Biochemist: The target is a DUF3969 family protein from Rodentolepis nana, and the binder is an antibody Fv.

Target sequence: MEKTIITEDNGVVLLKDEHLIHFSLFQFYPNITEDPFVMDTVSKASMLALCEWIDYRDINRMINRVGEFEKDFLDAHRSEFADLMDAAETLGFQAFLDVYNSLL

Starting design: VH: QVQLVQSGAELKKPGASVKLSCKASGYTFTNNFLSWVKQATGQGLEWIGEILHFKSGTYYNEKFKGRATLTADKSTSTAYMELRSLRSEDSAVYFCARIDLVREDVIWGTGTTVTVSS VL: DIQMTQSPSSLSASVGDRVTITCKASDHIDIYLAWYQQKPGQAPRLLISGASNLVTGVPSRFSGSGTGKDYTLTISSLQPEDFATYYCQQYYEFPKTFGGGTKVEIK

In silico complex, binder last:
Amino acid sequence: MEKTIITEDNGVVLLKDEHLIHFSLFQFYPNITEDPFVMDTVSKASMLALCEWIDYRDINRMINRVGEFEKDFLDAHRSEFADLMDAAETLGFQAFLDVYNSLL
Amino acid sequence: QVQLVQSGAELKKPGASVKLSCKASGYTFTNNFLSWVKQATGQGLEWIGEILHFKSGTYYNEKFKGRATLTADKSTSTAYMELRSLRSEDSAVYFCARIDLVREDVIWGTGTTVTVSS
Amino acid sequence: DIQMTQSPSSLSASVGDRVTITCKASDHIDIYLAWYQQKPGQAPRLLISGASNLVTGVPSRFSGSGTGKDYTLTISSLQPEDFATYYCQQYYEFPKTFGGGTKVEIK
Repeated sequence: MEKTIITEDNGVVLLKDEHLIHFSLFQFYPNITEDPFVMDTVSKASMLALCEWIDYRDINRMINRVGEFEKDFLDAHRSEFADLMDAAETLGFQAFLDVYNSLL
Repeated sequence: QVQLVQSGAELKKPGASVKLSCKASGYTFTNNFLSWVKQATGQGLEWIGEILHFKSGTYYNEKFKGRATLTADKSTSTAYMELRSLRSEDSAVYFCARIDLVREDVIWGTGTTVTVSS
Repeated sequence: DIQMTQSPSSLSASVGDRVTITCKASDHIDIYLAWYQQKPGQAPRLLISGASNLVTGVPSRFSGSGTGKDYTLTISSLQPEDFATYYCQQYYEFPKTFGGGTKVEIK
């Protein structure tokens, strides 16, 4: 399944099943699944960064470098990290929040 | 402990209004995924409506549309439900409930009893 | 609106019994079903979301199943603390709707 998201800054993001399974928002609010799905509190940049995190975390876990990836991601996104944490809360992204609540 | 603390019991006459409050404590109130549910004495549960953070909107059960208003104040971590033009069948316990998307759980308030009598 | 028909409306069972409660939706709800427990004088407590996803902290004797319109809550070995009323709720579409409830009495 795919879902087209319109972000607060009128960006367009396509979420696929491998992204959607991480976001409990879509598990509790299936009835607000218009296509495109409007999210007026999450930016395109935040959404793409969270998708990047999902995509690369599994790769780095397979080569036993997940801890380094998690720290590098924080460093690369430090100036906007508060926005990423807010976006993760809005989406119900528990895995992301678990990592960074413990590191911060 | 995360809690939703609701305002105290209300006694109202038909035609009056009531405004119930639901205050979050023990966490930062950054979202308004808040539902309101009615339970009349000895009866089941009835969904009134919900505030959704991600879509700047409020959704109502048509049965209550026009009489119920849901609002929230992030600065005080408090949600409100106002019910206008009260009738005797509005006598019930009113619960607020918050969906915790991260824990995949629902946290319920303590309930407020509203009694409408002449 | 999607109506939820819950059965039985009440039952009596002994400690250790297997209890099954069913909930039928008037239209397809695609596993977007929750089960709640409510004890007298208390707010409801979520047991299961997504038809079968057990909430953290809920005892493993509770399980849910079903798809389409037909859903089941099972208590594999009834305990004294399971005396309560159980409600299903669909959240597939607004308005969210509850079943009429099943009161479980322990002999």

What is the site like?

Structural biologist: It combines helices with adjoining loops and offers a mix of aromatic, aliphatic, polar and acidic side chains. All structures and binding changes here are computed predictions, not measurements. HC and LC mark the binder's heavy and light chains, each numbered sequentially rather than by an antibody scheme.

Biochemist: Tell me whether LC F94H affects how the binder binds the target.

Structural biologist: It seems to: predicted binding weakens. LC Phe94, in CDR-L3, rests against target Asn31, whereas the histidine variant cannot be placed reliably. A smaller, more polar ring may suit this loop less well. We keep the starting design.

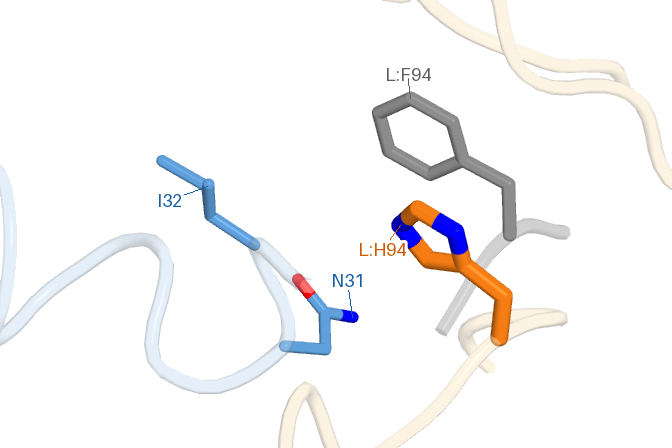
LC F94H beside target Asn31 and Ile32, with the old side chain gray, the new one orange and target residues blue. Only one of the repeated predictions is pictured each time, with dashes for its possible hydrogen bonds; the text counts only contacts that most of the models share.

Biochemist: Does LC Y32A retain, exceed or fall short of the starting design's binding?

Structural biologist: It exceeds it in the prediction and becomes the current lead. In CDR-L1, tyrosine lies against target Gln27 and Pro30, while alanine only grazes Pro30. Elsewhere, LC Tyr91 gains a backbone hydrogen bond to target Asn31, HC Val102 reaches target Glu89, and HC Leu101 leaves target Gly92. The benefit may come from that resettling.

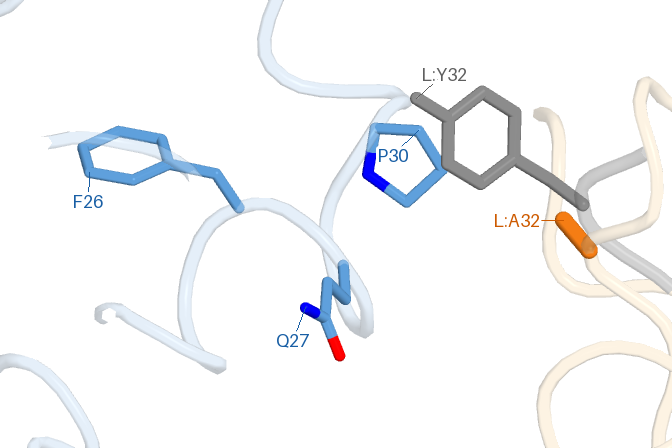
LC Y32A beside target Phe26, Gln27 and Pro30.

Biochemist: What happens to binding if we go with LC Y91V?

Structural biologist: It is predicted to get much weaker, so tyrosine stays. This CDR-L3 residue packs against target Phe28 and makes that backbone bond to target Asn31. With valine, no dependable arrangement emerges. A short, branched side chain probably cannot replace the contact between aromatic rings.

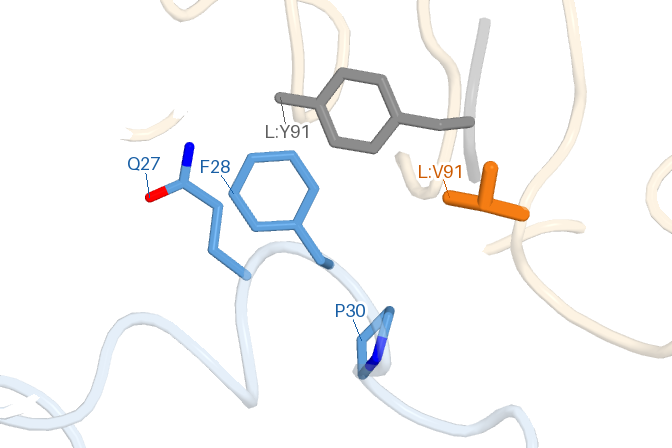
LC Y91V beside target Gln27, Phe28 and Pro30.

Biochemist: Tell me whether HC N31H affects binding.

Structural biologist: It seems to: modelled binding improves, and the edit is carried forward. The CDR-H1 asparagine only skims target Glu89 and Thr90. Histidine settles against both and hydrogen-bonds to the backbone of target Asp86. Its ring plausibly gives more reach and surface along this helix.

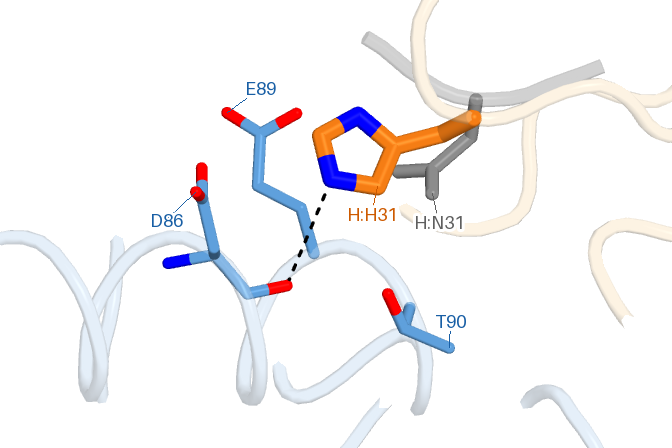
HC N31H beside target Asp86, Glu89 and Thr90.

Biochemist: Does HC S56K match, beat or fall short of the current lead?

Structural biologist: It falls far short in predicted binding, so serine stays. HC Ser56, in CDR-H2, has no consistent target contact in the current lead, and the lysine variant's placement is uncertain. The contacts don't explain the loss.

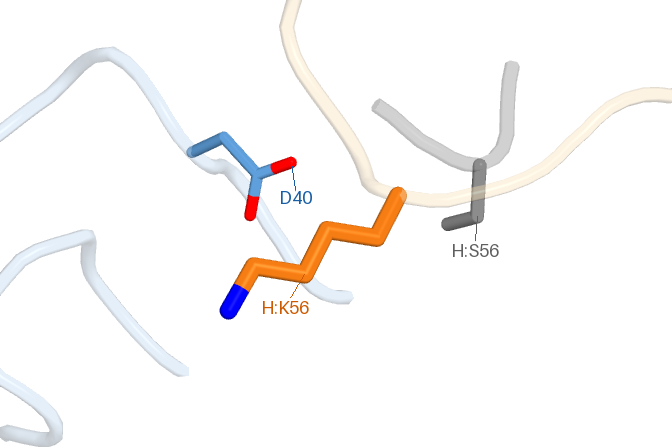
HC S56K beside target Asp40.

Biochemist: What happens if the next step is HC F54V+K55T+L101V+V102F?

Structural biologist: Computed binding gets much weaker, and none of the edits is kept. In CDR-H2, HC Phe54 contacts target Leu25, Phe37, Met39 and Thr90, while HC Lys55 lies against target Asp40 and makes a backbone hydrogen bond to it. In CDR-H3, HC Leu101 has a backbone bond to target Ser24 and meets target Leu25, Phe28 and Tyr29, while HC Val102 touches target Gln94 and Leu97. The variant has no trustworthy placement. Disrupted hydrophobic packing is plausible, but no single edit can be blamed.

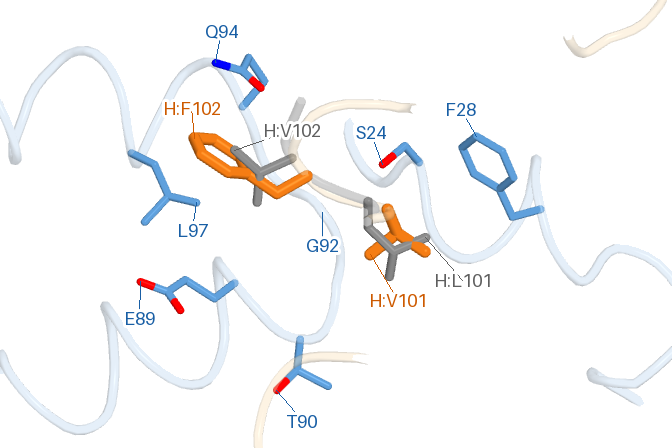
HC L101V+V102F among target Ser24, Phe28, Glu89, Gln94 and Leu97.

Biochemist: Tell me whether HC H53Y changes binding.

Structural biologist: It seems to: predicted binding weakens sharply, so we keep histidine. It touches target Thr41 and Thr90, with a backbone hydrogen bond to Thr41, while tyrosine retains only the Thr41 packing. HC Phe54 gains target Tyr29, and both it and HC Ser56 gain backbone bonds to target Asp40. However, HC His31 and HC Phe54 lose target Thr90, and HC His31 loses its bond to target Asp86. Those helix losses may outweigh the gains in this background.

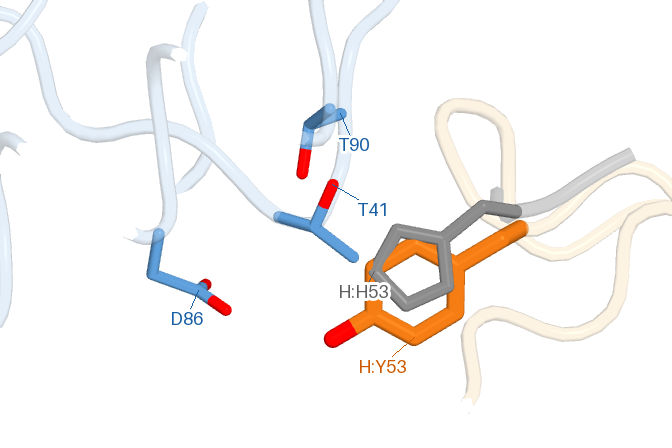
HC H53Y beside target Thr41, Asp86 and Thr90.

Biochemist: Does HC K55S retain, exceed or fall short of the current lead's binding?

Structural biologist: It is predicted to fall far short and is dropped. Lysine leans on target Asp40 and makes a backbone bond to it, but the serine variant cannot be positioned with confidence. Serine may offer too little packing surface, though the contacts leave the cause open.

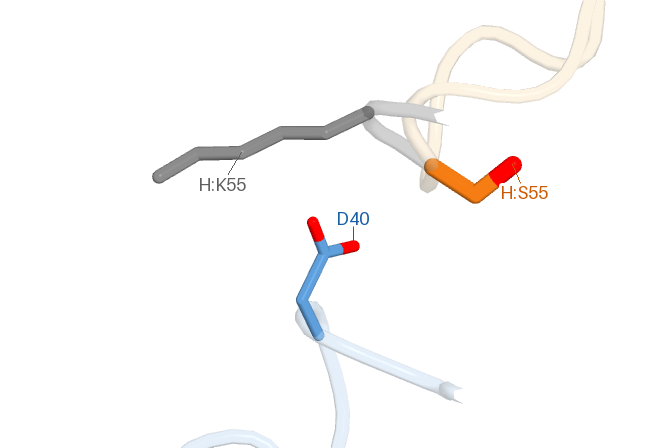
HC K55S beside target Asp40, with the variant laid onto the earlier design's pose.

Biochemist: What happens to binding with HC Y59N?

Structural biologist: It gets much weaker in the model, so tyrosine stays. HC Tyr59, in CDR-H2, hydrogen-bonds to target Glu34, and the variant yields no reliable complex. Asparagine can also donate hydrogen bonds, but probably lacks the reach.

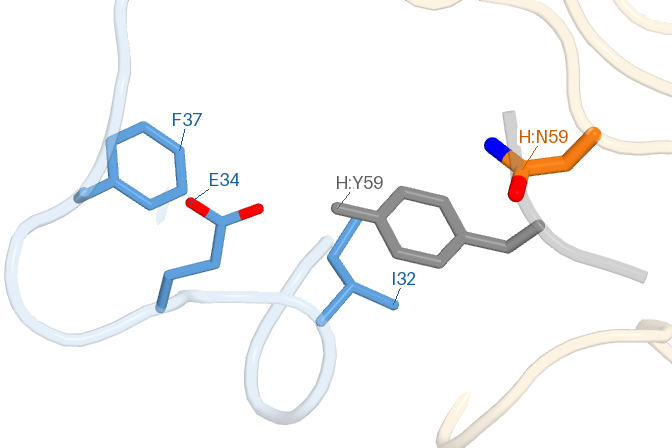
HC Y59N beside target Ile32, Glu34 and Phe37.

Biochemist: Tell me whether HC V102I affects binding.

Structural biologist: It seems to: computed binding weakens greatly, and valine stays. Isoleucine keeps valine's contacts with target Gln94 and Leu97 and adds target Gly92. Farther away, HC Phe54 trades target Thr90 for Tyr29 and a backbone bond with Asp40, HC Lys55 trades its bond to target Asp40 for a salt bridge with Glu34, and LC Phe94 loses target Asn31. The extra bulk may shift how the whole binder sits.

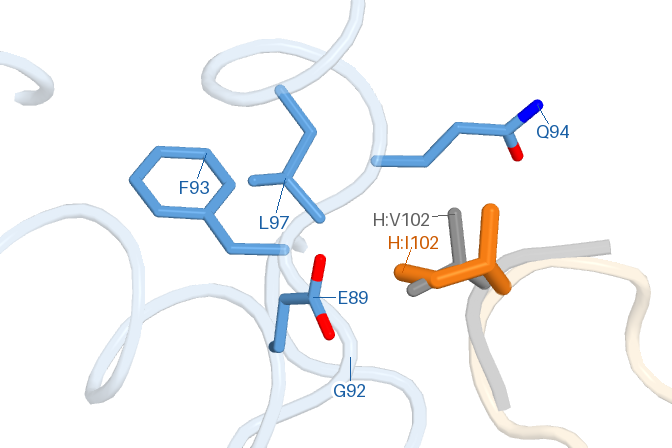
HC V102I beside target Gly92, Phe93, Gln94 and Leu97.

Biochemist: Does HC F33P match, beat or fall short of the current lead?

Structural biologist: It beats it in predicted binding and takes over. In CDR-H1, phenylalanine touches target Leu25 and Tyr29, and proline only Tyr29. HC Phe54 and HC Ser56 gain backbone bonds to target Asp40, and HC Lys55 forms a salt bridge with target Glu34. Meanwhile, HC His31 loses target Thr90 and its bond to the Asp86 backbone, and HC His53 loses its bond to target Thr41. Compact, rigid proline may let the loops reseat, but similar shifts accompany earlier losses, so the contacts explain this only partly.

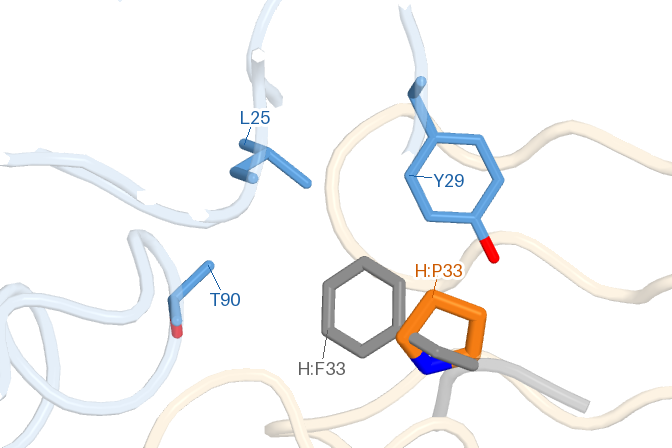
HC F33P beside target Leu25, Tyr29 and Thr90.

Biochemist: What happens if we go with HC V102T?

Structural biologist: Binding is expected to get weaker, so valine stays. It now contacts target Glu89, Gln94 and Leu97, and threonine loses Gln94. Threonine is similar in shape but swaps a methyl for a hydroxyl. Together with the isoleucine result, this suggests a preference for a small nonpolar side chain.

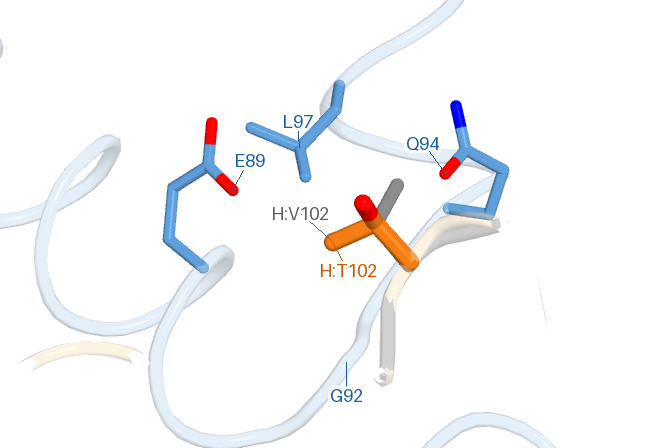
HC V102T beside target Glu89, Gly92, Gln94 and Leu97.

Biochemist: Tell me whether HC K55N affects binding.

Structural biologist: It doesn't appear to: predicted binding is about the same, and the current lead stands. Lysine contacts target Ile32 and pairs with target Glu34, whereas asparagine merely brushes target Val38 and Asp40. HC Ser56 also loses its hydrogen bonds to target Asp40. The salt bridge therefore looks dispensable here.

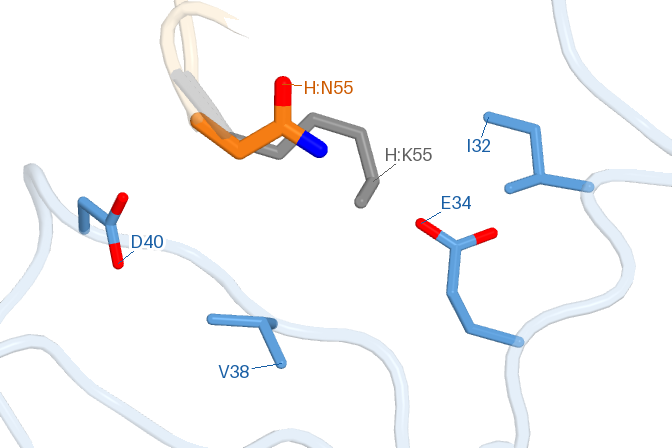
HC K55N beside target Ile32, Glu34, Val38 and Asp40.

Biochemist: Does HC L52V+H53Y+K55N + LC A32Y retain, exceed or fall short of the current lead's binding?

Structural biologist: It exceeds it in the prediction, and all four edits are carried forward. HC Val52 keeps leucine's contact with target Ile32 but loses Tyr29. HC Tyr53, like the histidine before it, only grazes target Thr41. HC Asn55 rests on target Val38, giving up Ile32 and Glu34. Restored LC Tyr32 covers target Gln27 and Pro30 again. HC Tyr59 also gains target Ile32, while HC Ser56 loses its backbone bond to target Asp40.

No edit can take the credit alone. Both tyrosines fare worse than the alternatives in earlier single-edit comparisons, so their effects may depend on the surroundings.

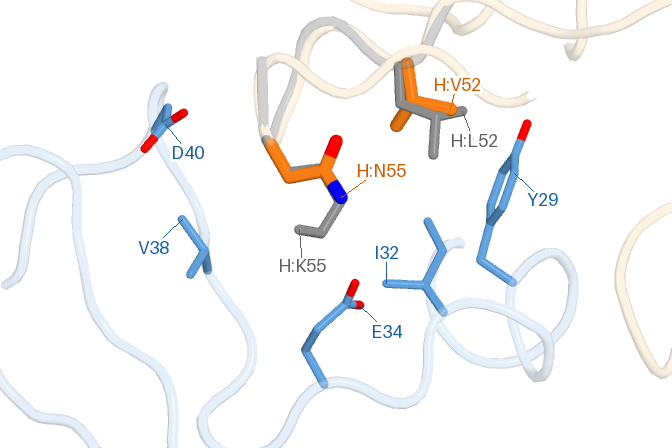
HC K55N+L52V among target Tyr29, Ile32, Glu34, Val38 and Asp40.

Biochemist: What happens to binding with HC F54P?

Structural biologist: It is predicted to get weaker, so phenylalanine stays. Its ring nestles among target Leu25, Tyr29, Ile32, Phe37 and Met39, and its backbone bonds to that of target Asp40. Proline contacts target Leu25 and Thr90, with a backbone bond to Thr41, and HC Asn55 moves from target Val38 to Phe37. Proline probably fills this hydrophobic patch less well, and it has no backbone NH to donate.

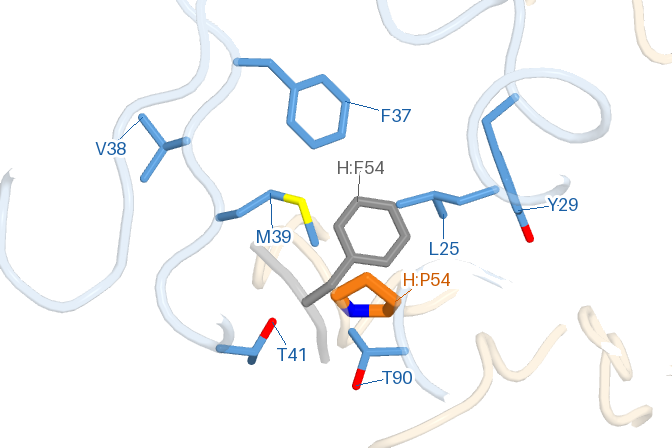
HC F54P among target Leu25, Tyr29, Phe37, Met39, Thr41 and Thr90.

Biochemist: Tell me whether LC Y32F changes binding.

Structural biologist: It doesn't appear to: modelled binding is roughly unchanged, and we keep tyrosine. Both rings lie against target Gln27 and Pro30, suggesting that the hydroxyl adds little.

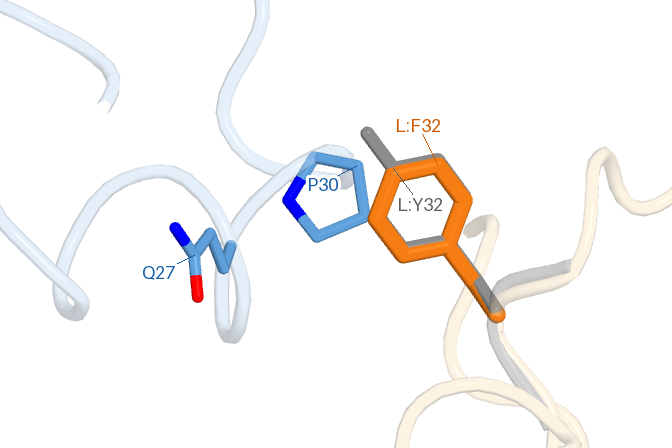
LC Y32F beside target Gln27 and Pro30.

Biochemist: Does HC H31V+N32G+V52K+N55R match, beat or fall short of the current lead?

Structural biologist: It falls far short in computed binding and is set aside. Beforehand, HC His31 hydrogen-bonds to target Asp86 and packs against it and Glu89, which HC Asn32 just brushes. HC Val52 meets target Ile32, and HC Asn55 meets target Val38. The variant's placement is too uncertain to assign contacts. Losing the histidine or putting charges against nonpolar partners could hurt, but this step cannot separate the causes.

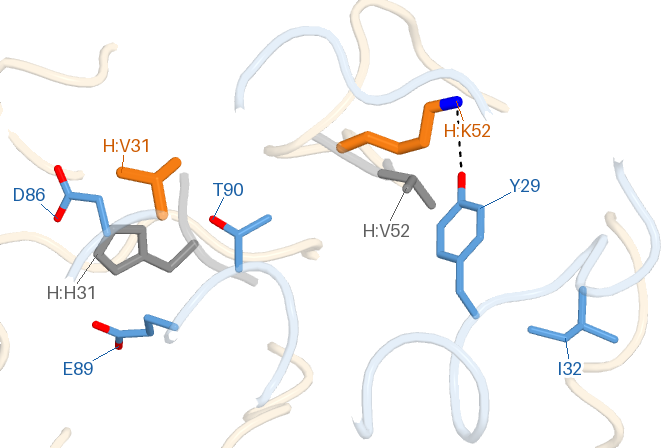
HC H31V+V52K among target Tyr29, Ile32, Asp86, Glu89 and Thr90.

Biochemist: Which design is best overall?

Structural biologist: The current lead, which is the start plus HC N31H+F33P+L52V+H53Y+K55N, with the LC back at its original sequence. Its predicted binding is far better than the start's, and its interface is modelled with confidence.

Final design: VH: QVQLVQSGAELKKPGASVKLSCKASGYTFTHNPLSWVKQATGQGLEWIGEIVYFNSGTYYNEKFKGRATLTADKSTSTAYMELRSLRSEDSAVYFCARIDLVREDVIWGTGTTVTVSS VL: DIQMTQSPSSLSASVGDRVTITCKASDHIDIYLAWYQQKPGQAPRLLISGASNLVTGVPSRFSGSGTGKDYTLTISSLQPEDFATYYCQQYYEFPKTFGGGTKVEIK

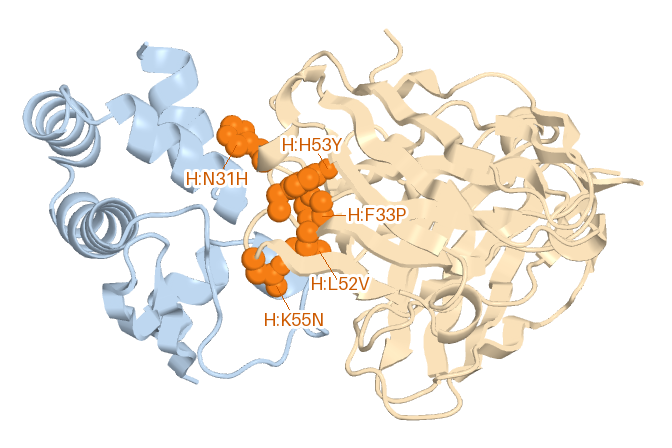
The whole final complex, with the target pale blue, the binder pale orange and side chains that differ from the start as orange spheres.

Biochemist: So what does this target want from a binder?

Structural biologist: The predictions favor a hydrophobic center with polar contacts around it. Aromatic HC Phe54 fills the patch around target Leu25, Phe37 and Met39. LC Tyr91, HC Ile99 and HC Leu101 gather on target Phe28, LC Phe94 covers target Tyr29, Asn31 and Ile32, and small, nonpolar HC Val102 fits beside target Gln94 and Leu97.

They also favor HC His31 against the acidic helix at target Asp86 and Glu89, compact HC Pro33 at target Tyr29, and the long aromatic side chain of HC Tyr59. HC Glu50 and HC Ser56 supply hydrogen bonds to target Tyr29 and Asp40, respectively. LC position 32 is more permissive, and HC position 55 accepts lysine or asparagine in the later designs.

The predictions argue against shrinking the aromatics at HC positions 54 and 59 or LC positions 91 and 94, adding bulk or polarity at HC position 102, and placing serine at HC position 55 or lysine at HC position 56. Each result belongs to its background, so an edit disfavored alone can still appear in a favored combination.